Student: The target is a DUF1320 domain-containing protein from Clostridia.

Target sequence: MYCTLADLEKRLDRQKLIEISNDRDNPVLDDQGNPTVNEANVNMAIEEAGAEMDTYLGRRYPVPLSPVPDVVVKLAVDIAIYNLFSRGWMQQEDQTIYTRYRGAIKLLEKMASGKVQLPGREQGIVVRAPAKVFGDDFRKAYD

Starting minibinder: SKKEKKKEKAKKILEKMGIEVENIEEFIENVELMSQYEELMEEFLKKYNGGNKKDAKFLKKLLKEVLKED

In silico complex, binder last:
Amino acid sequence: MYCTLADLEKRLDRQKLIEISNDRDNPVLDDQGNPTVNEANVNMAIEEAGAEMDTYLGRRYPVPLSPVPDVVVKLAVDIAIYNLFSRGWMQQEDQTIYTRYRGAIKLLEKMASGKVQLPGREQGIVVRAPAKVFGDDFRKAYD
Amino acid sequence: SKKEKKKEKAKKILEKMGIEVENIEEFIENVELMSQYEELMEEFLKKYNGGNKKDAKFLKKLLKEVLKED
């Protein structure tokens, strides 16, 4: 995991976080019966963000990263917010959330290819993505 | 176009600081992608400033101003 619920709370207004973290028909309720943050859904979105990020970062760095660089926390927050938003029950298009997600993925792609480096980290060839395949059948002589 | 004007302004900043880039379009794309990730932008810009953190921060501020100018 590269970020926490607290990191999302710093980024989003609490009412927005309650809205995107809950299912439409069955929000998590606090002791007074009011909707509150669905922490289980937030934690799942965070875990999924970290797993996706590791598929890129693992091409150049030992994953999971430790300590977690501040920029990696920010990327994870942007991806986790998108994961919560895209759960499908909200029919709202939010261009900022989508734009930040796409930007985060593009940066991760550039990190995987070595075009962009994390601050203060030595790049190492530790683990390539599992699908680094070089074979004649795979290319079929098109290339 | 606004994209071409941003490119020309960024190019002037790079020239004033004596910085050459291989691909100005890719450089600008990277800076724009990093606009929300200042530490990453600073690390990226350091490779054009001989590793000088202070100069990278200065360049970052100038580029962010140009990219806002619409």

Every structure and outcome here is a model-based prediction, untested by experiment.

True or false: editing the binder's Glu26 to Gln and Leu40 to Lys weakens binding.

Tutor: True, predicted binding is far weaker. Glu26, in helix 2, forms a salt bridge with the target's Lys115, while Leu40, in helix 3, rests against its Val71, Leu107, Met111 and Val116. The variant has no reliable pose. Losing a charge pair and pushing lysine into a greasy patch could both hurt. The starting sequence remains the working design.

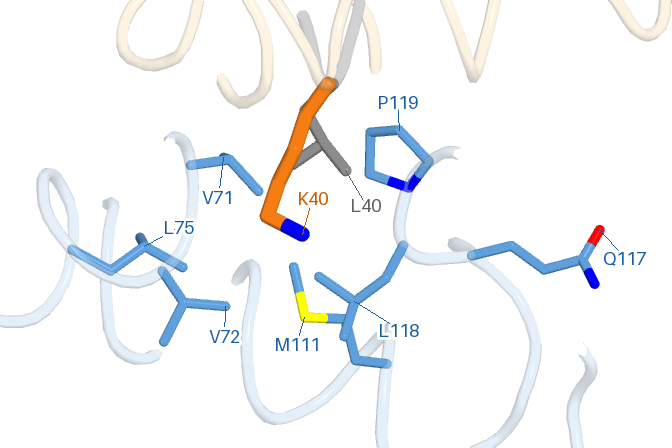
Leu40 to Lys, overlaid on the earlier pose near the target's Val71 and Met111, with the old side chain gray, the new one orange and target residues blue. These views use one predicted model apiece and draw its polar contacts as dashes; the text goes by what most predictions agree on, which may be fewer bonds.

Student: Do Glu26 to Ala and Tyr37 to Ile weaken or strengthen the grip?

Tutor: They greatly weaken the predicted grip. Tyr37, in the loop between helices 2 and 3, touches the target's Val71, Lys74, Leu75 and Leu107 and hydrogen-bonds to its Asp78. Isoleucine lacks both ring and hydroxyl, and alanine cannot keep position 26's salt bridge. Either could explain why no convincing complex emerges.

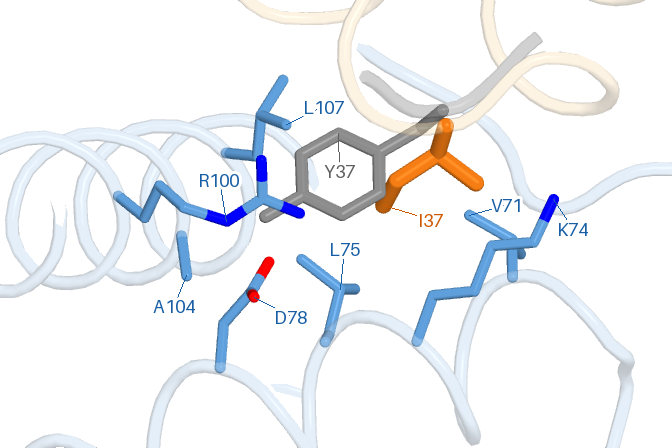
Tyr37 to Ile, overlaid on the earlier pose near the target's Val71, Lys74 and Asp78.

Student: Characterise the effect of Leu33 to Ala with Met34 to Leu.

Tutor: Unfavourable: modelled binding suffers. Both sit in helix 2, Leu33 against the target's Gly103, Lys106, Leu107 and Lys110, and Met34 against its Leu107 and Val116. Alanine probably leaves a gap, but the pose is uncertain and the edits cannot be separated.

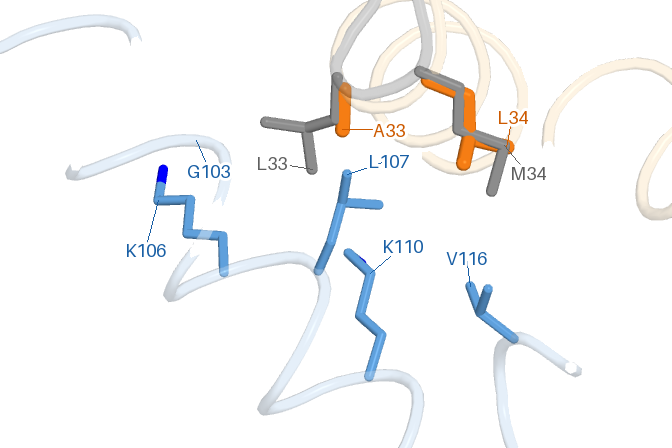
Leu33 to Ala and Met34 to Leu, overlaid on the earlier pose near the target's Leu107 and Val116.

Student: Classify Tyr37 to Trp with Glu39 to Leu: affinity-enhancing, affinity-reducing or neutral?

Tutor: Strongly affinity-reducing, by prediction. Glu39, in helix 3, pairs with the target's Lys74, though it also lies near the like-charged Asp70. Leucine offers neither a polar partner, and tryptophan removes the tyrosine hydroxyl. Without a dependable pose, I cannot say which matters.

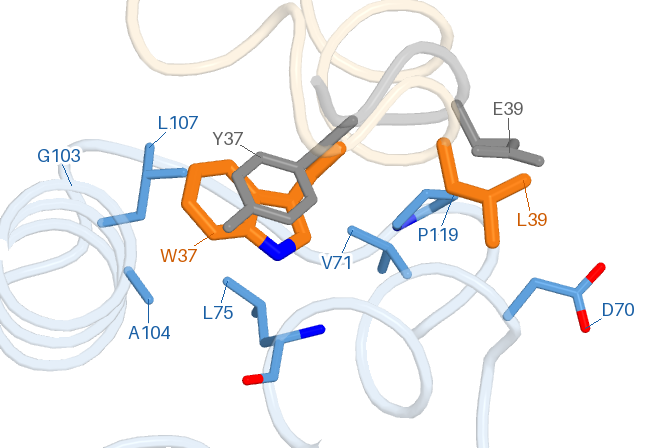
Tyr37 to Trp and Glu39 to Leu, overlaid on the earlier pose near the target's Asp70, Val71 and Leu107.

Student: True or false: Leu33 to Phe, Gln36 to Tyr and Tyr37 to Trp weaken binding.

Tutor: True, it is predicted to weaken. The loop residue Gln36 lies against the target's Arg100 and hydrogen-bonds to it. Enlarging three nearby side chains may crowd the interface, although the model cannot place this variant with confidence.

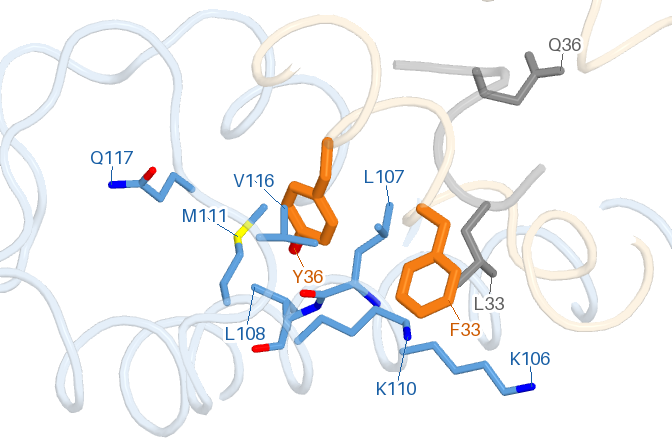
Gln36 to Tyr and Leu33 to Phe, overlaid on the earlier pose near the target's Lys106, Leu107 and Lys110.

Student: Do Met34 to Tyr and Glu39 to Gln loosen or tighten the grip?

Tutor: They loosen it sharply in the model, leaving no clear pose. A rigid ring may fit poorly where flexible methionine meets the target's Leu107 and Val116. Glutamine also gives up the salt bridge to its Lys74.

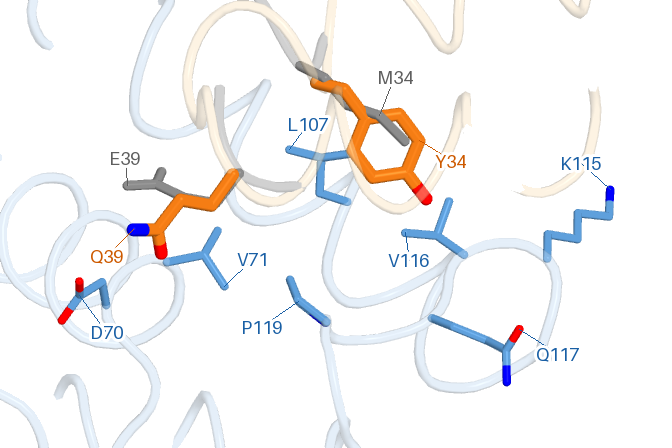
Met34 to Tyr and Glu39 to Gln, overlaid on the earlier pose near the target's Asp70, Leu107 and Val116.

Student: What is the effect of Glu26 to Gln, Leu33 to His and Tyr37 to Asn?

Tutor: Very unfavourable: predicted binding falls steeply. Two residues covering the target's Leu107 become more polar, and the charge facing its Lys115 disappears. The pose is unresolved, but poorer hydrophobic burial is a plausible cause.

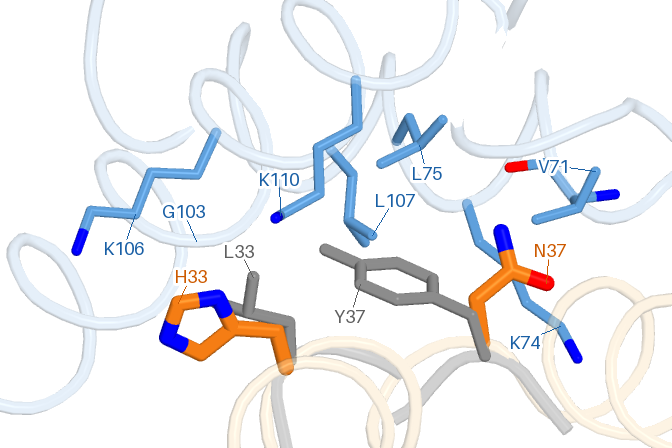
Tyr37 to Asn and Leu33 to His, overlaid on the earlier pose near the target's Val71, Lys74 and Leu107.

Student: How would you classify Leu33 to Phe with Met34 to Asn?

Tutor: Strongly affinity-reducing in the prediction, with no trustworthy pose. Phenylalanine may be too bulky against the target's helix at Gly103, and short, polar asparagine seems a poor cover for its Leu107 and Val116.

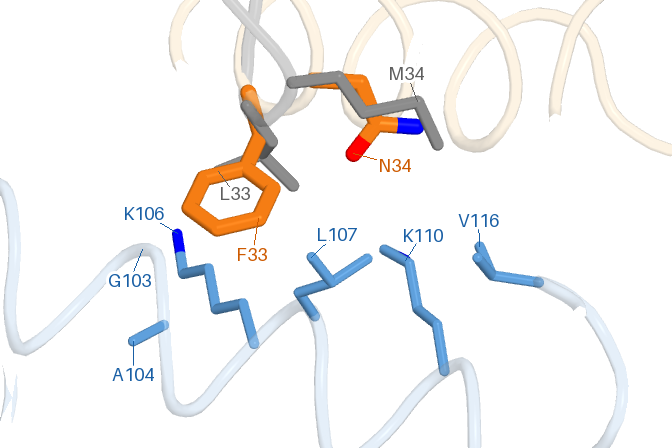
Leu33 to Phe and Met34 to Asn, near the target's Gly103, Leu107 and Val116.

Student: True or false: Met34 to Tyr and Gln36 to Lys make a weaker binder.

Tutor: True, much weaker as modelled. Tyrosine again replaces methionine on the hydrophobic patch, while lysine brings positive charge to where glutamine bonded with the target's Arg100. Crowding or repulsion might be responsible; the pose is too doubtful to tell.

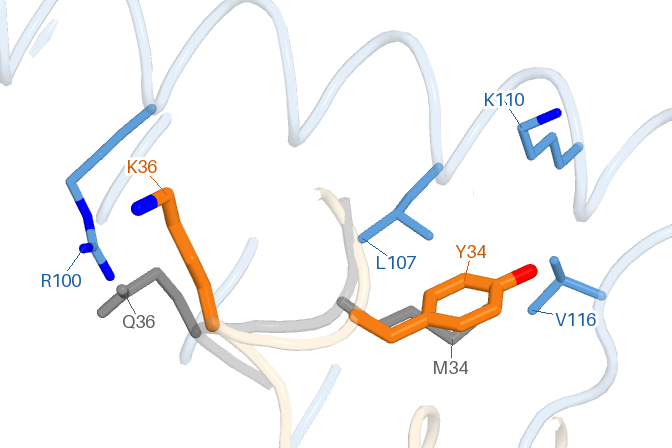
Met34 to Tyr and Gln36 to Lys, near the target's Arg100, Leu107 and Val116.

Student: Do Asn30 to Asp and Gln36 to Lys weaken or strengthen the grip?

Tutor: Neither, the predicted grip is essentially unchanged. In helix 2, Asn30 hydrogen-bonds to the target's Lys110; Asp30 forms salt bridges with both Lys110 and Lys115. The binder's Lys47 also gains a hydrogen bond to the Lys115 backbone. Lys36 still touches the target's Arg100, but like charges replace the hydrogen bond, so gains and losses may cancel. Its tolerance here casts suspicion on Tyr34 in the previous step. The working design stays the same.

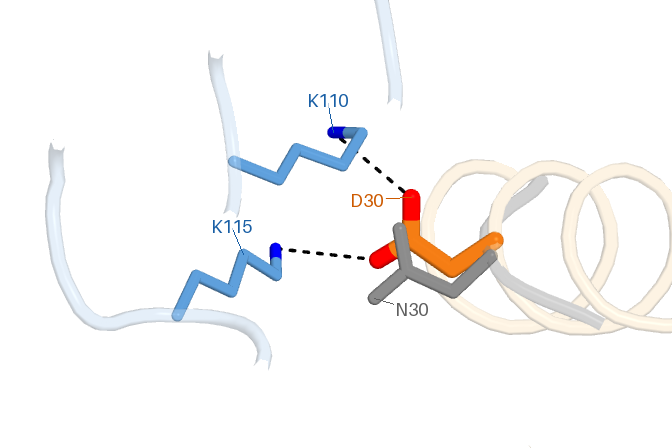
Asn30 to Asp, near the target's Lys110 and Lys115.

Student: Characterise Glu26 to Gln, Gln36 to Glu and Glu43 to Leu.

Tutor: Highly unfavourable for computed binding. Glu36 could in principle pair with the target's Arg100, but no credible pose supports that. The binder loses the charges of Glu26, which pairs with the target's Lys115, and Glu43, which leans from helix 3 onto its Pro119. Every variant lacking Glu26 so far fares badly, though always with other edits.

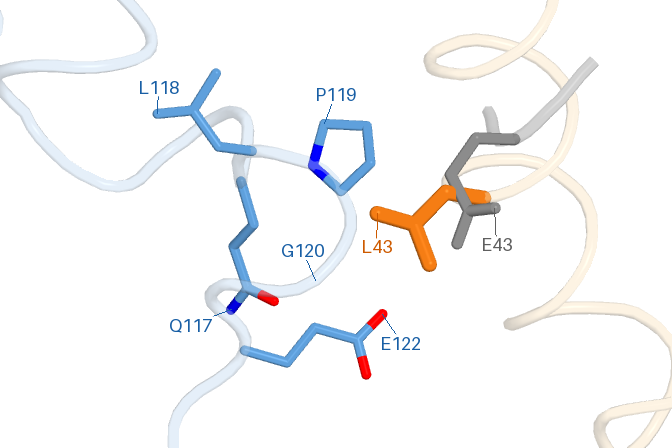
Glu43 to Leu, near the target's Gln117, Leu118 and Pro119.

Student: Classify the variant with Asn30 to Ile, Met34 to Ile and Lys47 to Arg.

Tutor: Affinity-enhancing, by prediction. Ile30 trades a hydrogen bond for packing against the target's Lys110 and Lys115, whose long stems offer nonpolar surface. Ile34 keeps methionine's contacts with the target's Leu107 and Val116. In helix 3, Lys47 only grazes the target's Lys115, whereas Arg47 hydrogen-bonds to its backbone.

Elsewhere, the binder's Glu26 and Leu40 gain packing on the target's Lys115 and Leu118 respectively, while Leu33 leaves the target's Leu107 and Gln36 leaves its Arg100. A snugger fit around the loop holding Lys115 may explain the gain, but no single edit can take credit. All three enter the working design.

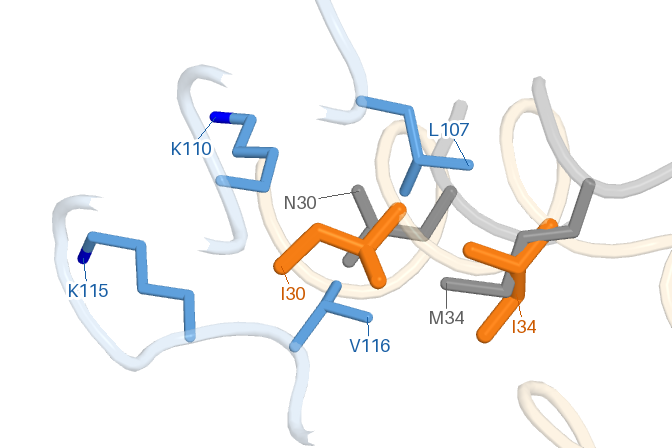
Met34 to Ile and Asn30 to Ile, near the target's Leu107, Lys110, Lys115 and Val116.

Student: True or false: Ile34 to Tyr, Leu40 to Val and Lys57 to Gln weaken binding.

Tutor: True, the predicted loss is large, with no settled pose. Tyr34 again accompanies a poor result, and shorter valine may underfill Leu40's place among the target's Val71, Leu107, Met111, Val116 and Leu118. Lys57, in helix 4, has no lasting target contact, making it a less likely cause.

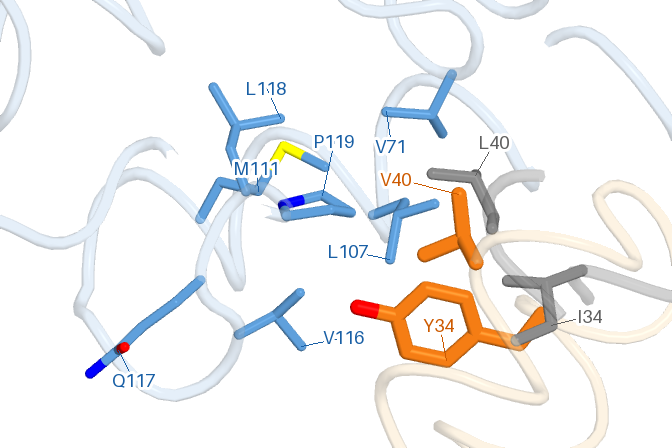
Leu40 to Val and Ile34 to Tyr, near the target's Val71, Leu107 and Val116.

Student: What do Glu26 to Leu and Glu29 to Lys do to the grip?

Tutor: They weaken it greatly in the prediction. Glu26 now pairs with the target's Lys110 and Lys115, and its helix 2 neighbour Glu29 with Lys110. Removing one negative charge and reversing the other probably turns attraction into repulsion, though the new pose is undetermined.

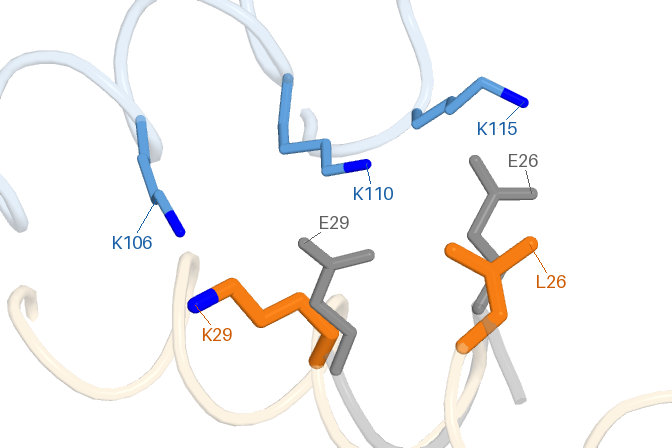
Glu26 to Leu and Glu29 to Lys, overlaid on the earlier pose near the target's Lys106, Lys110 and Lys115.

Student: Characterise Glu26 to Lys, Phe44 to His and Arg47 to Glu.

Tutor: Unfavourable: predicted binding suffers. Lys26 puts a like charge beside the target's Lys115, Glu47 loses the bond to that residue's backbone, and the binder's Glu29 loses its salt bridge with the target's Lys110. Position 44, in helix 3, only brushes the target's Lys115 either way, so the lost polar contacts seem the likelier explanation.

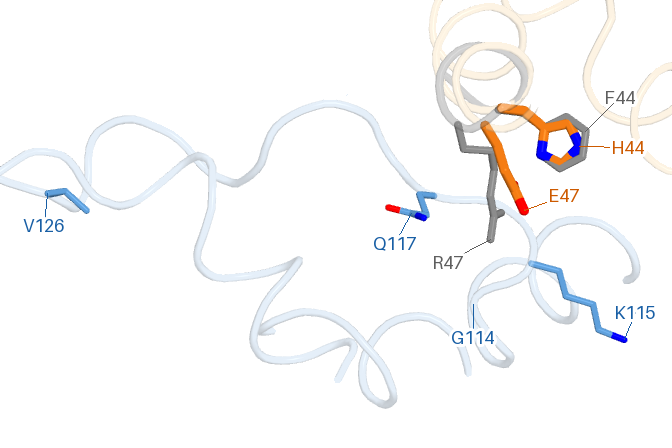
Arg47 to Glu and Phe44 to His, near the target's Gly114, Lys115 and Gln117.

Student: Classify Tyr37 to Trp with Glu39 to Trp.

Tutor: Strongly affinity-enhancing, as predicted. In the working design, Tyr37 touches the target's Val71, Lys74 and Leu107; Trp37 shifts to Asp70, Val71 and Lys74. Glu39 by now touches only the target's Pro119, whereas Trp39 spans Pro69, Val71 and Pro119 and hydrogen-bonds to Asp70. Tryptophan plausibly suits this spot because its broad ring covers prolines while its NH can donate a hydrogen bond.

The binder's Glu29 gains a salt bridge to the target's Lys106, and Ile30 reaches its Val116. Leu33 exchanges the target's Lys110 for Leu107, while Leu40 loses Leu107 and Leu118. Both edits join the working design. Trp37 also appears in two weaker variants, so its value may depend on its partners.

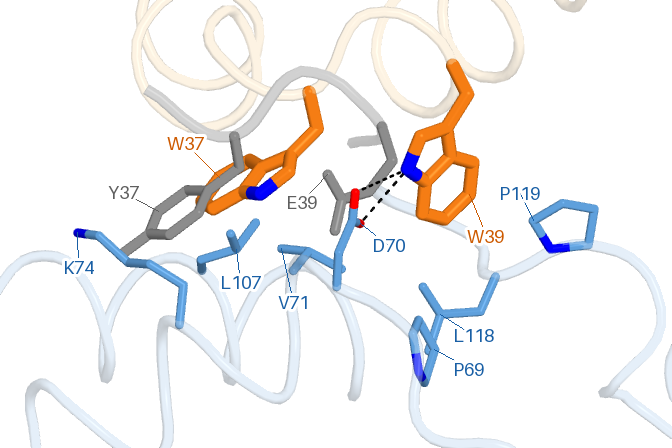
Tyr37 to Trp and Glu39 to Trp, near the target's Pro69, Asp70, Val71, Lys74 and Pro119.

Student: True or false: Glu29 to Gln, Ile30 to Leu and Leu33 to Ile weaken binding.

Tutor: True, expected binding is far weaker, and no pose is convincing. Glutamine cannot keep the salt bridges to the target's Lys106 and Lys110. The other edits only move a branch, yet might disturb the fit of position 30 on the target's Lys110 and Val116, or position 33 on its Gly103, Lys106 and Leu107.

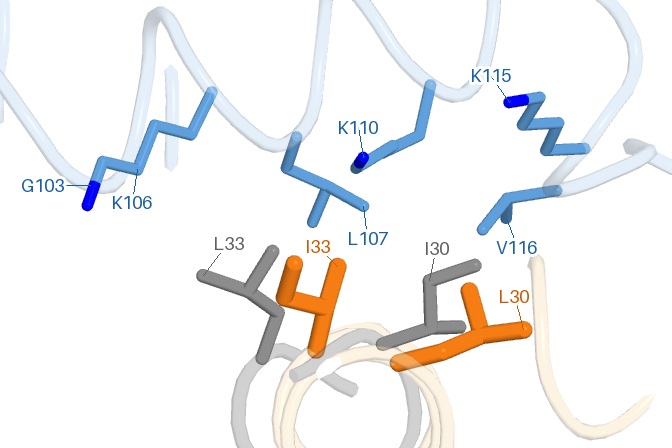
Leu33 to Ile and Ile30 to Leu, overlaid on the earlier pose near the target's Leu107, Lys110 and Val116.

Student: Do Lys11 to Glu and Glu25 to Asp loosen or tighten the grip?

Tutor: Neither, the modelled grip barely shifts. Position 11 in helix 1 and position 25 in helix 2 make no persistent target contact before or after, which probably explains the tolerance. Neither edit is kept.

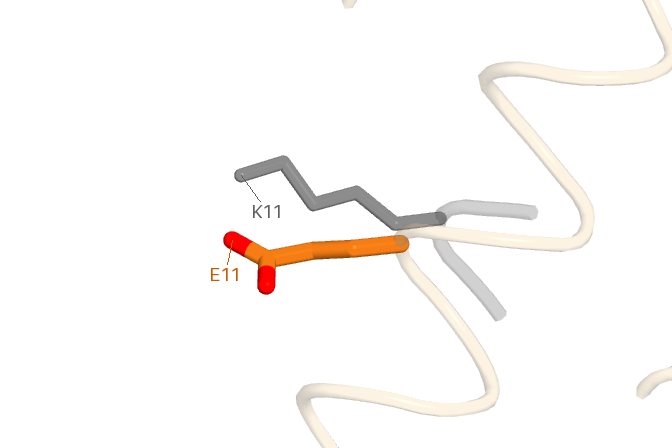
Lys11 to Glu, with no target residue close enough to draw.

Student: Characterise Glu38 to Asp with Asn49 to Thr.

Tutor: Favourable: predicted binding improves. Neither position 38, in helix 3, nor position 49, in a loop, holds a stable target contact before or after, so the contacts do not explain it. Both edits enter the working design.

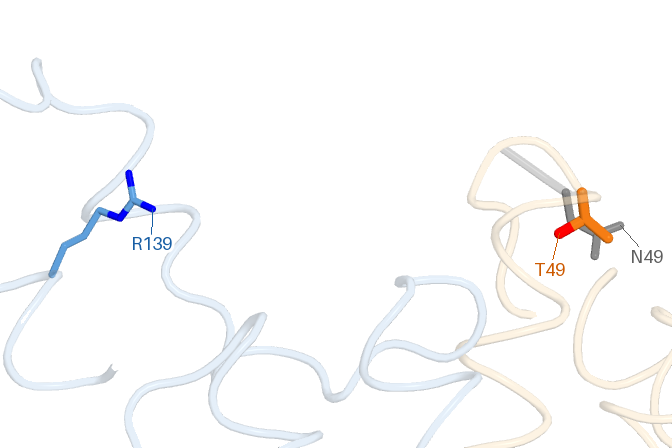
Asn49 to Thr, near the target's Arg139.

Student: Which design is best overall, and what does this target want?

Tutor: That last working design, predicted to bind far better than the start, with a confidently modelled interface. It carries Ile30, Ile34, Trp37, Asp38, Trp39, Arg47 and Thr49.

Final sequence: SKKEKKKEKAKKILEKMGIEVENIEEFIEIVELISQWDWLMEEFLKRYTGGNKKDAKFLKKLLKEVLKED

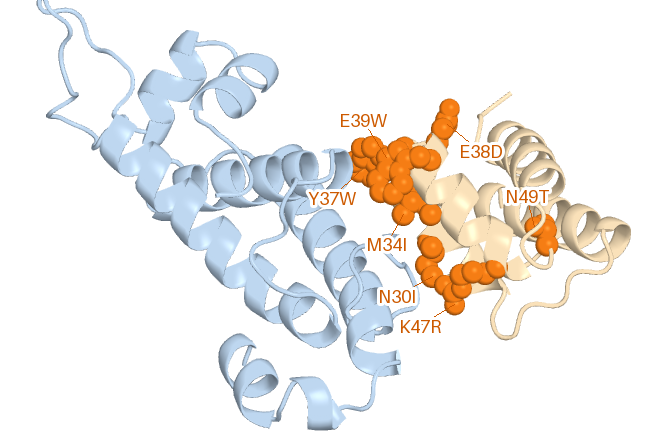
The final complex, with the target pale blue, the binder pale orange and side chains differing from the start as orange spheres.

Tutor: The predictions favour an aliphatic centre, with the binder's Ile30, Leu33, Ile34 and Leu40 together covering the target's Val71, Leu107 and Val116. On one side, they favour large aromatics: Trp37 against the target's Asp70, Val71 and Lys74, and Trp39 across its Pro69 and Pro119, bonding to Asp70. The binder's Glu43 also rests on that Pro119. On the other side, they favour acidic Glu26 and Glu29 facing the target's Lys106, Lys110 and Lys115, with Arg47 bonding to the Lys115 backbone.

They disfavour removing or reversing those two negative charges, tyrosine or asparagine at 34, shrinking Leu40 or making it charged, and replacing Leu33 or the ring at 37 with something small or polar. Because every step combines edits, these preferences are inferred from combinations rather than established one position at a time.